# Designing a minibinder against YtxJ

The target is the bacillithiol system redox-active protein YtxJ, from Bacillaceae.

Target sequence: MSLVKLNEVEEFDNALSNEEKVLIFKNSVTCSISEAAFKELEAFTTDHPESRFFYLNVQDARPLSDYIAETFDVKHESPQALIIRRNNVVWHDSHWRVTSQMLDQKWEEA

Starting binder sequence: NILSKFEKILEKSKSAAELDKNLEKFIEKELEKDPKKAKELFKGMKEFKKKFKSLAKKNGKFTENDIENIYDFMDAYIDYLEELIQ

Backbone model:
């Protein structure tokens, strides 16, 4: 399973410690724009079965979502994707701009 | 005018998810009729967002988490509409 749900700050911090680069997606289960973006994420992860990617549901993990925004000084939005390498956000984007093509490009470049 | 339609949609909606779908449907329908409506919809959504917390508290249907989630998708619609009026 290449898409891993995070709930707690400790789980996120562990992901950052164990991976050279991390993709984290902020999902909203009550938002149609986020539903569309999550399908794009799923398509992307299907094409990368050997890699692990992370997501959170804002409804379940708003404290974690806020922690990410505060730690990296990136405004909270949902849907939102961030790629973090060595504790630096190298790319983020939000809303309809999160597509499988953009994820593929930015993951490769990270 | 657009604001009053958003307020009516809020009254009819029973959940955050239903509100999102009803707002999406209304916005899409208005833009399909006339793409130049993007500016009115944008301004209306910004005004609706300003009033939303007060309206939602009177309504009593939404939790604090619901309200935050609704702000998130209203911001997404505002972002989208703003791009269209470029």
């Amino acid at each position: 399973m290449s898409l891993v749900k995070l709930n707690e700050v400790e789980e996120f911090d562990n992901a950052l410690s164990n991976e050279e680069k991390v993709l984290i997606f902020k999902n909203s289960v009550t938002c149609s724009i986020s539903e569309a973006a999550f399908k794009e994420l799923e398509a992307f992860t299907t094409d990368h079965p050997e890699s692990r990617f992370f997501y959170l549901n804002v409804q379940d993990a708003r404290p974690l979502s806020d922690y990410i925004a505060e730690t990296f000084d990136v405004k909270h939005e949902s849907p939102q994707a961030l790629i973090i390498r060595r504790n630096n956000v190298v790319w983020h984007d939000s809303h309809w701009r999160v597509t499988s093509q953009m994820l593929d490009q930015k993951w490769e470049e990270a | 005018n657009i604001l009053s339609k958003f307020e009516k949609i809020l009254e009819k909606s029973k959940s955050a998810a239903e509100l999102d779908k009803n707002l999406e449907k209304f916005i899409e329908k208005e833009l399909e009729k006339d793409p130049k409506k993007a500016k009115e919809l944008f301004k209306g959504m910004k005004e609706f967002k300003k009033k939303f917390k007060s309206l939602a508290k009177k309504n009593g249907k939404f939790t604090e988490n619901d309200i935050e989630n609704i702000y998130d998708f209203m911001d997404a619609y505002i972002d989208y509409l703003e791009e269209l009026i470029q």

All structures and binding outcomes here come from computation rather than measurement.

1. The first candidate makes two changes in the binder's fourth helix, Glu68Trp and Asp75Gln. Glu68 rests against the target's Arg62, while Asp75 only grazes the target's His95. By the model, the result is far less likely to bind than the starting design, and it has no reliable placement on the target. Removing two negative charges and putting a bulky ring near an arginine may be unfavorable, but the effects cannot be separated.

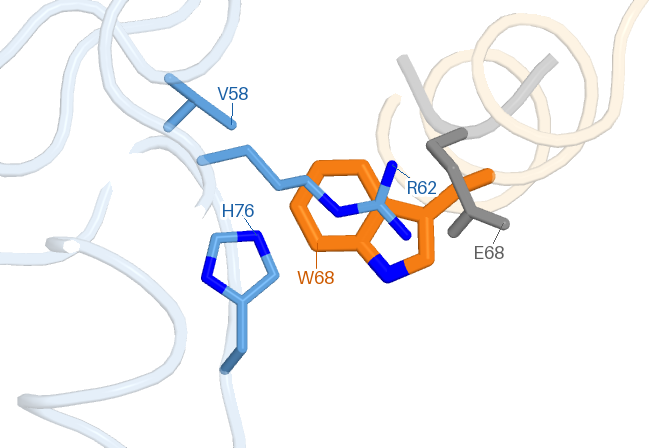
Glu68Trp beside the target's Val58, Arg62 and His76, with the old side chain in gray, the new one in orange and target residues in blue. Each close-up shows one of several predicted models, with close polar atoms joined by dashes; some don't hold up in repeat predictions, and the text doesn't count them.

2. Next come Asn65Arg and Asp72Thr. Asn65 brushes the target's Gln59 and Arg62, and Asp72 forms a salt bridge with that arginine and a hydrogen bond to the target's His76. The modelled interaction gets much weaker, again with no dependable bound arrangement. Both changes plausibly work against Arg62, one by bringing a positive charge close and the other by removing a negative partner. The starting sequence remains the working design.

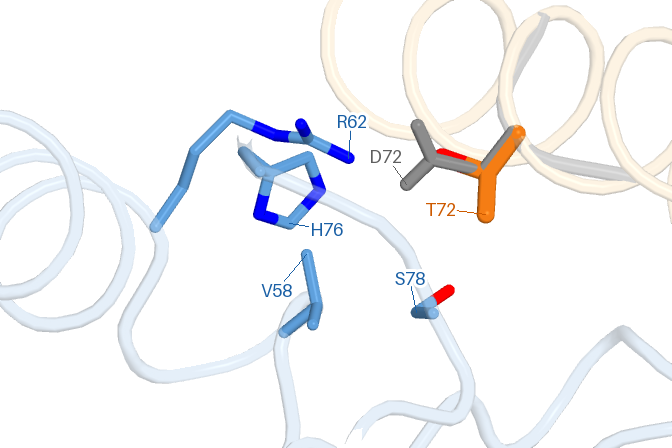
Asp72Thr near the target's Arg62, His76 and Ser78, with the variant laid onto the earlier design's pose.

3. Ala17Asp and Glu24Asp both fall in the binder's second helix, where Ala17 touches the target's Thr30 and Glu24 hydrogen-bonds to the target's Ser32. This candidate is a far better predicted binder and becomes the working design. Asp17 keeps the Thr30 contact, while Asp24 sits against Ser32 and bonds to both its side chain and its backbone. The binder's Asp72 also gains contact with the target's Ser78. The shorter acid at 24 may hold the serine more snugly, though either change could be responsible.

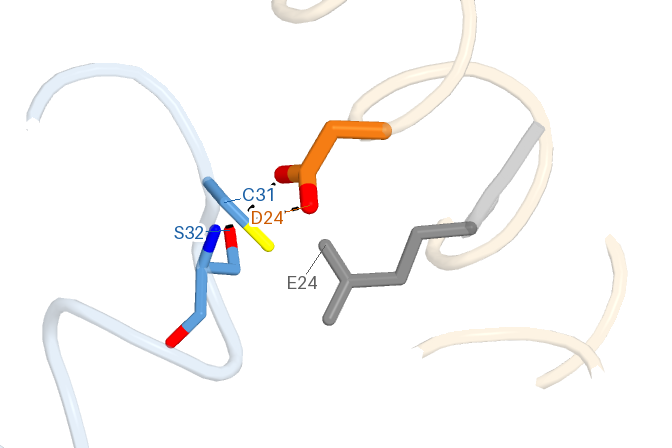
Glu24Asp beside the target's Cys31 and Ser32.

4. This candidate pairs Asp24Gly, at the residue holding the target's Ser32, with Asp75Ser, at the one skimming the target's His95. Binding becomes far less likely, by the model. Ser75 still skims His95, but Gly24 makes no lasting contact, and the binder's Asp20 trades its bond to the target's Thr30 for bonds to the backbone of Cys31 and Ser32. Glycine has no side chain to offer and tends to loosen helices, making it the likelier cause.

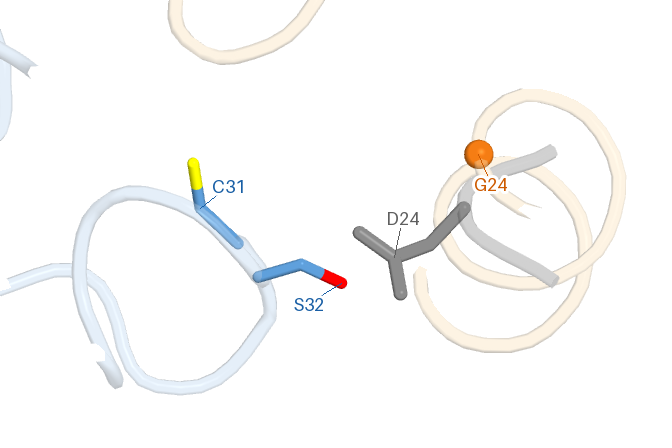
Asp24Gly beside the target's Cys31 and Ser32.

5. Tyr77Trp alters a single binder residue, an aromatic that lies against the target's Ile33. The modelled interaction gets stronger, and the change is carried forward. Trp77 lies against the same isoleucine, and the binder's Glu28 picks up a hydrogen bond to the target's Ser32. Tryptophan's broader ring system probably covers the nonpolar side chain more fully.

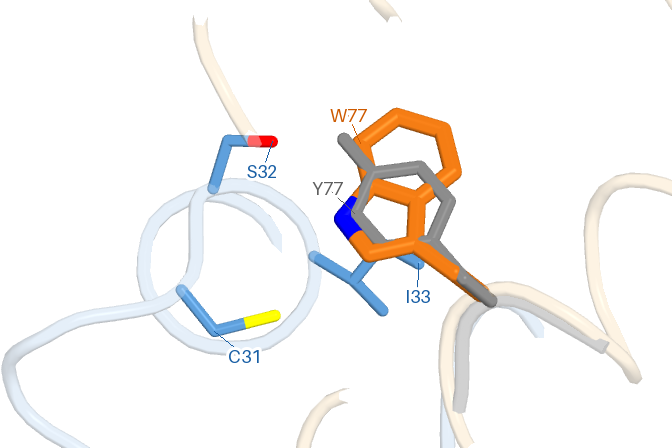
Tyr77Trp with the target's Cys31, Ser32 and Ile33.

6. Trp77Phe tries another aromatic in the spot facing the target's Ile33. It makes a poorer predicted binder, so tryptophan stays. Phe77 still reaches Ile33, but the binder's Asn69 loses contact with the target's Gln59. Since tryptophan outdoes both tyrosine and phenylalanine, ring size seems to matter more than simply being rid of tyrosine's hydroxyl.

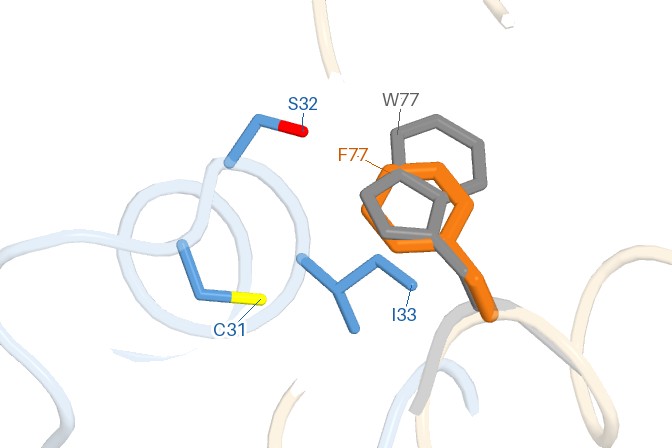
Trp77Phe with the target's Cys31, Ser32 and Ile33.

7. Phe73Tyr and Ala76Thr each add a hydroxyl to the binder's fourth helix. Phe73 leans on the target's Cys31, and Ala76 nestles against its Ile33 and His95. The model finds this candidate much less likely to bind. Tyr73 keeps its contact, and Thr76 adds Cys31 and a hydrogen bond to the target's Ser78 backbone, while the binder's Asp72 slips off Ser78. Extra bulk or polarity in a closely fitted patch may cost more than the new bond returns.

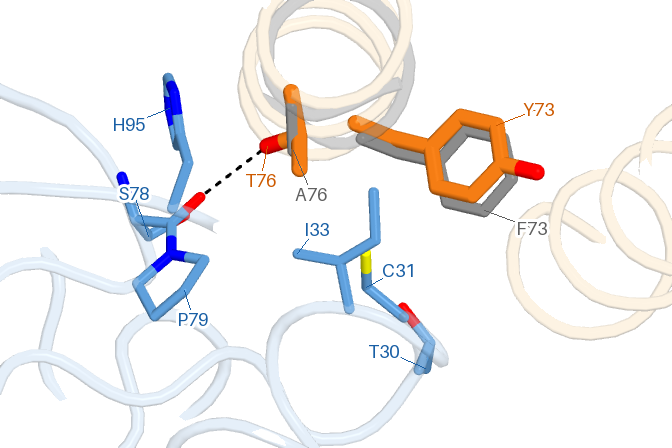
Ala76Thr and Phe73Tyr among the target's Cys31, Ile33, Ser78 and His95.

8. Phe73Val and Ala76Phe shrink the residue on the target's Cys31 and enlarge the one on its Ile33 and His95. The modelled interaction weakens sharply. Val73 loses touch with the target, while Phe76 extends to the target's Trp96. On the binder's second helix, Asp17 and Asp20 stop resting on the target's Thr30, and Asp24 loses its bond to the Ser32 backbone. Moving the ring may prop the binder away from that loop.

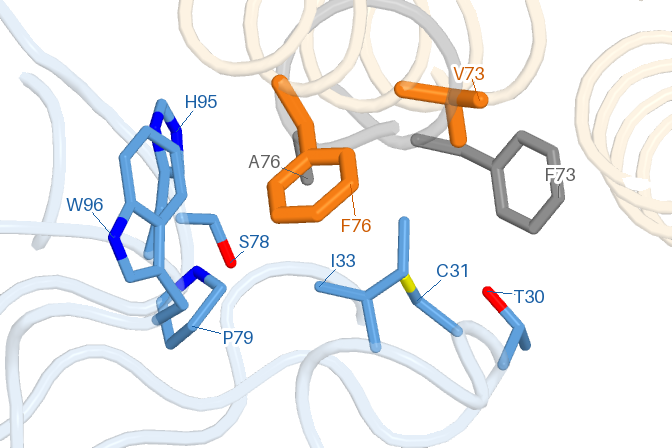
Ala76Phe and Phe73Val among the target's Cys31, Ile33, His95 and Trp96.

9. In Phe73Met and Asp75Arg, the binder's ring on the target's Cys31 becomes a flexible chain, and the acid at the edge of the target's His95 becomes a base. This is a far poorer predicted binder, and the model cannot place it with confidence. Losing the rigid ring or reversing the charge could explain it, but there are no trustworthy contacts to judge by.

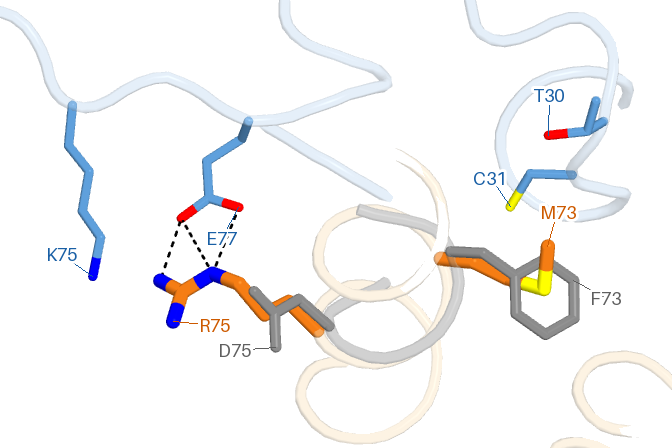
Asp75Arg and Phe73Met near the target's Thr30, Cys31, Lys75 and Glu77.

10. The changes here are Asn69Leu and Ala76Tyr. Asn69 touches the target's Gln59 and hydrogen-bonds to its Arg62, and Ala76 meets its Ile33 and His95. Predicted binding falls steeply. Leu69 contacts the target's Val58 and Gln59 but cannot make the hydrogen bond. Tyr76 reaches the target's Trp96, while the binder's Asp24 loses its bonds to Ser32. The resemblance to the Phe76 candidate suggests that a ring here pushes the second helix out of place.

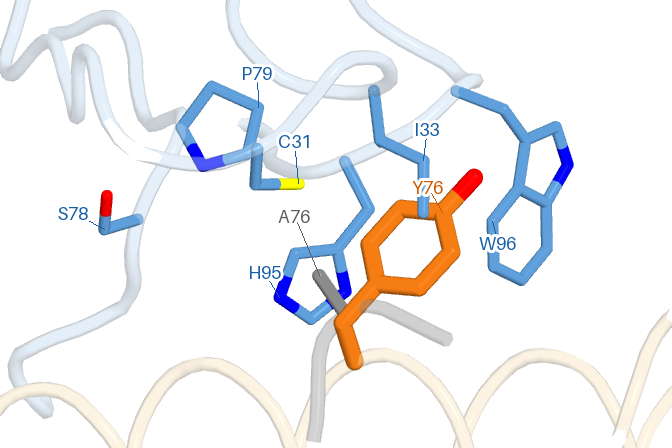
Ala76Tyr among the target's Ile33, His95 and Trp96.

11. Lys21His replaces a binder lysine that makes only glancing contact with the target's Thr30. The candidate is about as likely to bind as before, by the model, and the working design keeps its lysine. His21 has no persistent contact with the target, which suggests that the lysine contributes little.

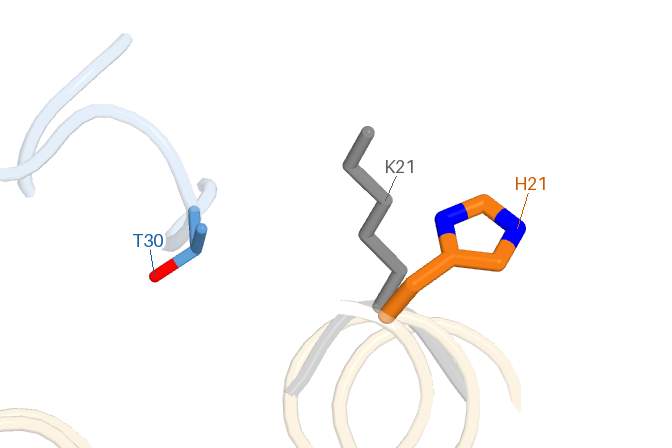
Lys21His near the target's Thr30.

12. Asp72Asn removes a charge while keeping nearly the same shape. Asp72 salt-bridges to the target's Arg62, hydrogen-bonds to its His76 and touches its Ser78. The modelled interaction gets much weaker. Asn72 leaves Arg62 and His76, settling against the target's Glu77 and bonding to Ser78, and the binder's Asp17 and Asp20 let go of the target's Thr30. Because this change stands alone, it is good evidence that the negative charge matters, in keeping with the earlier threonine candidate.

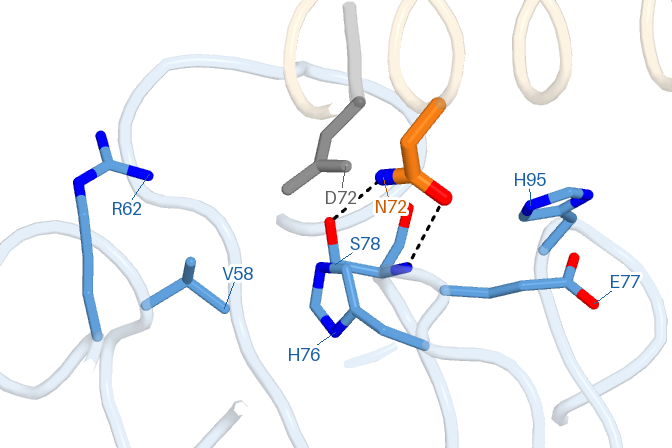
Asp72Asn among the target's Arg62, His76, Glu77 and Ser78.

13. Lys21Arg and Asn65Gln are both conservative changes. Lys21 just reaches the target's Thr30, and in the working design Asn65 hydrogen-bonds to the target's Arg62. Together they give a better predicted binder, and both are kept. Arg21 now rests on Thr30, and Gln65 lies against Arg62 without the hydrogen bond. The binder's Asp24 and Glu28 add contact with the target's Cys31 and Ser32, although Asn69 and Asp72 each give up some contact. Longer reach may help at either changed position.

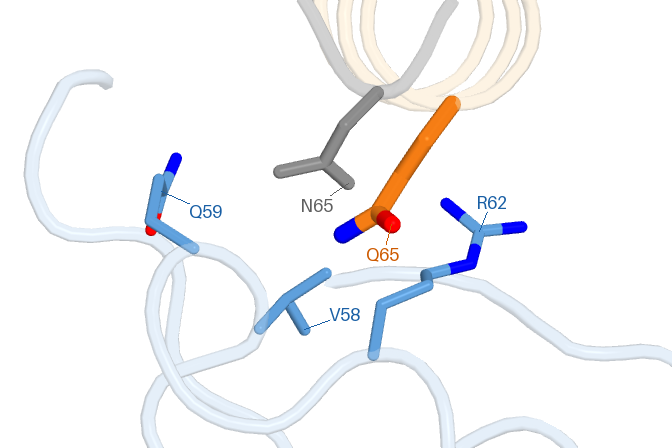
Asn65Gln beside the target's Val58, Gln59 and Arg62.

14. Glu28Thr and Ala76Met come next. Glu28 touches and hydrogen-bonds to the target's Ser32, and Ala76 sits against the target's Ile33 and His95. By the model, binding is now far less likely. Thr28 hardly reaches Ser32, while Met76 spreads onto the target's Cys31 and Pro79 as well. Those added contacts may reflect crowding, given how other enlargements at 76 fare, though the change at 28 could contribute.

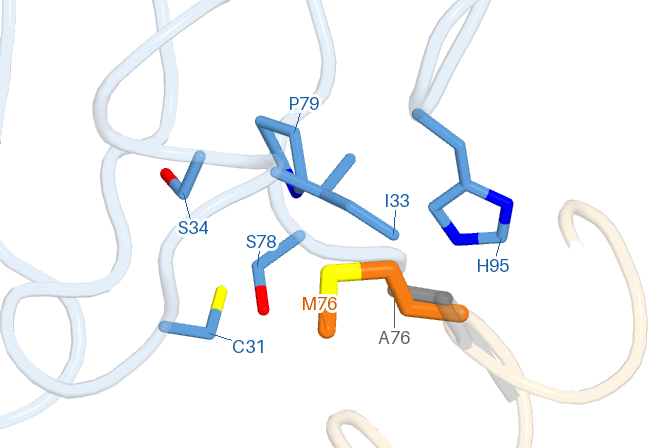
Ala76Met among the target's Cys31, Ile33, Pro79 and His95.

15. This candidate combines Glu68Leu and Glu83Arg. Glu68 now salt-bridges to the target's Arg62 but also lies near its negatively charged Asp66, and Glu83 rests on the target's Trp96. The modelled interaction is essentially unchanged, and neither change is adopted. Leu68 lies against Arg62, and Arg83 stays on Trp96. Losing an attraction and a repulsion together may even out at 68, and position 83 seems to accept either charge.

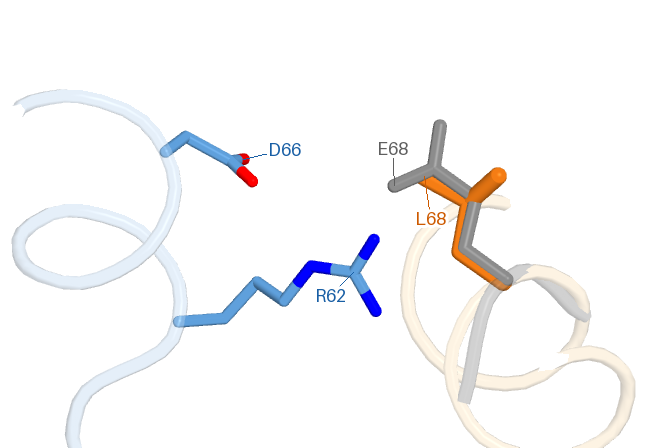
Glu68Leu beside the target's Arg62 and Asp66.

16. Glu28Arg and Asp79Asn replace two binder acids. Glu28 bonds to the target's Ser32, while Asp79 hydrogen-bonds to the target's His95 and Trp96 and salt-bridges to its Arg97. The result is a much poorer predicted binder. Arg28 finds no stable contact. Asn79 still touches His95 and hydrogen-bonds to Trp96 and Arg97, but the salt bridge and the His95 bond are gone. A neutral amide may be an inadequate partner for Arg97, though this pair cannot establish that.

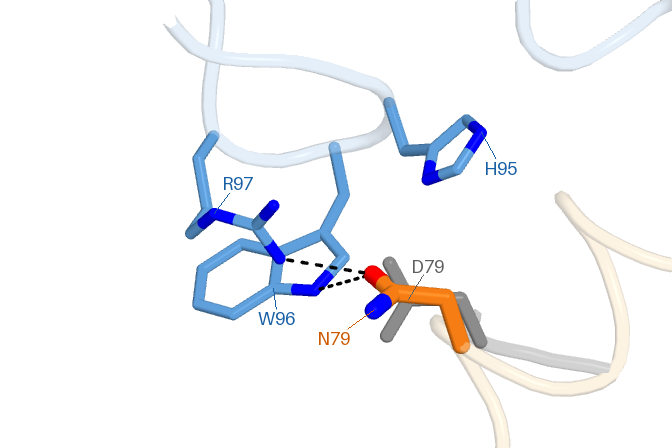
Asp79Asn beside the target's His95, Trp96 and Arg97.

17. Glu28Leu and Glu83Tyr replace the binder's glutamates on the target's Ser32 and Trp96, respectively. The candidate is more likely to bind, by the model, and becomes the working design. Leu28 only brushes Ser32, so that hydrogen bond appears dispensable, which points toward positions 76 and 79 in the earlier pairs involving Glu28. Tyr83 lies against Trp96. Contact between the aromatic rings could explain the gain, as could leucine's liking for helices.

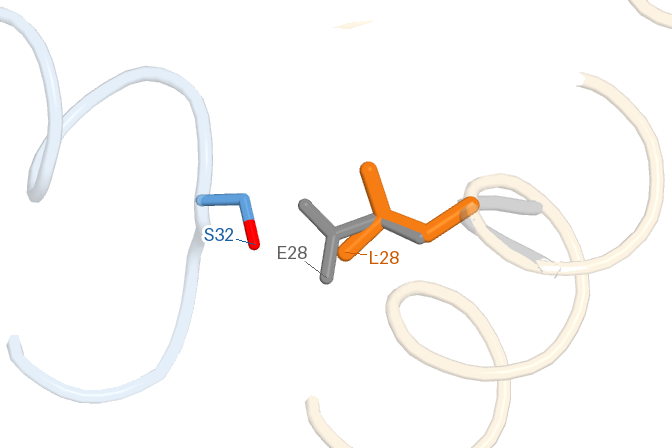
Glu28Leu near the target's Ser32.

18. Ala76Leu and Tyr83Pro alter the binder's contacts with the target's Ile33 and His95 and with its Trp96. The modelled interaction gets far weaker. Like methionine, Leu76 also presses on the target's Cys31 and Pro79, while Pro83 no longer holds Trp96. Crowding at 76 is plausible, and proline both removes the aromatic contact and tends to disrupt a helix.

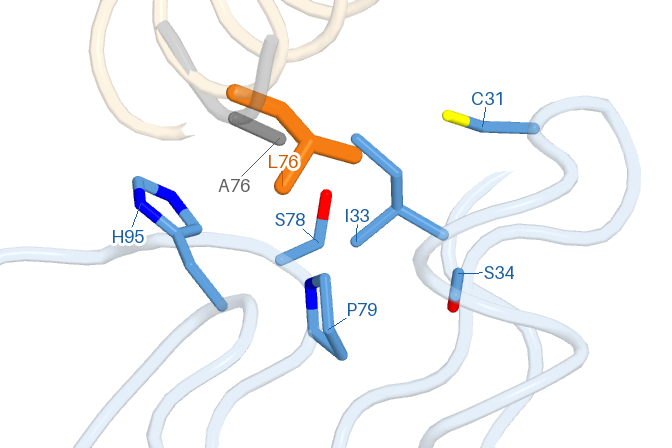
Ala76Leu among the target's Cys31, Ile33, Pro79 and His95.

19. Asp20Tyr and Arg21Val change two binder residues that touch the target's Thr30, with Asp20 also hydrogen-bonding to it. This candidate is less likely to bind, by the model. Tyr20 keeps the contact without the bond, and Val21 falls out of reach. The binder's Asp17 also leaves Thr30, and its Asp24 leaves the target's Cys31, suggesting a looser hold on the whole loop.

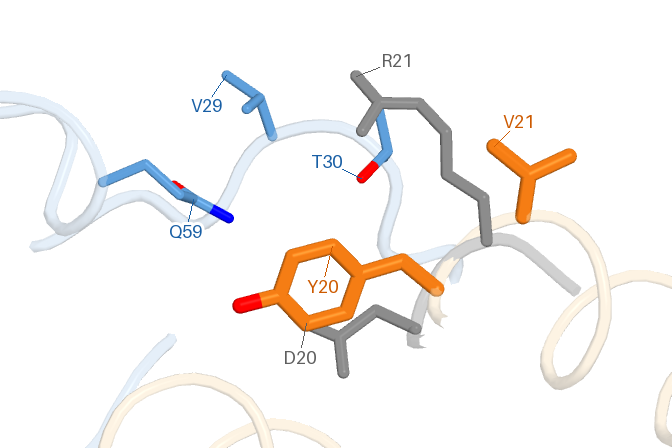
Asp20Tyr and Arg21Val near the target's Val29, Thr30 and Gln59.

The best design overall is candidate 17, which carries Ala17Asp, Lys21Arg, Glu24Asp, Glu28Leu, Asn65Gln, Tyr77Trp and Glu83Tyr. It is a far better predicted binder than the starting design, and its interface is modelled with confidence.

Final binder sequence: NILSKFEKILEKSKSADELDRNLDKFILKELEKDPKKAKELFKGMKEFKKKFKSLAKKNGKFTEQDIENIYDFMDAWIDYLEYLIQ

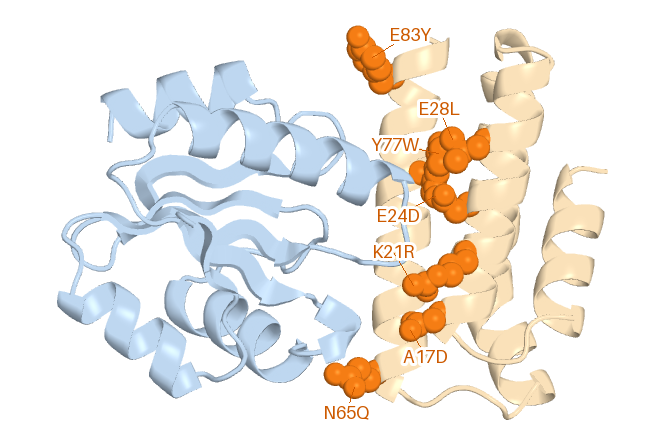
The whole final complex, with the target in pale blue, the binder in pale orange and side chains that differ from the start as orange spheres.

For this target, the predictions favor a binder with acids facing two arginines. Binder Asp72 pairs with the target's Arg62 and His76, and even asparagine is a poor substitute. Binder Asp79 pairs with Arg97 while bonding to His95 and Trp96, though the evidence there comes from a paired change. On the second helix, they favor polar side chains along the target's Thr30 to Ser32, with Asp24 holding the serine and Asp17, Asp20 and Arg21 around the threonine.

Aromatics carry the rest of the predicted interface: binder Phe73 on the target's Cys31, Trp77 on Ile33, Tyr80 on Ile33 and Trp96, and Tyr83 on Trp96. Among them, position 76 appears to need something as small as alanine, since every larger residue comes with a steep predicted loss, although always alongside another change. Binder positions 21, 28, 68 and 83 allow some variety. The predictions argue against neutralizing the key acids, shrinking the rings at 73 and 77, putting glycine or proline at helical contact positions, and adding bulk at 76 just because it touches more of the target.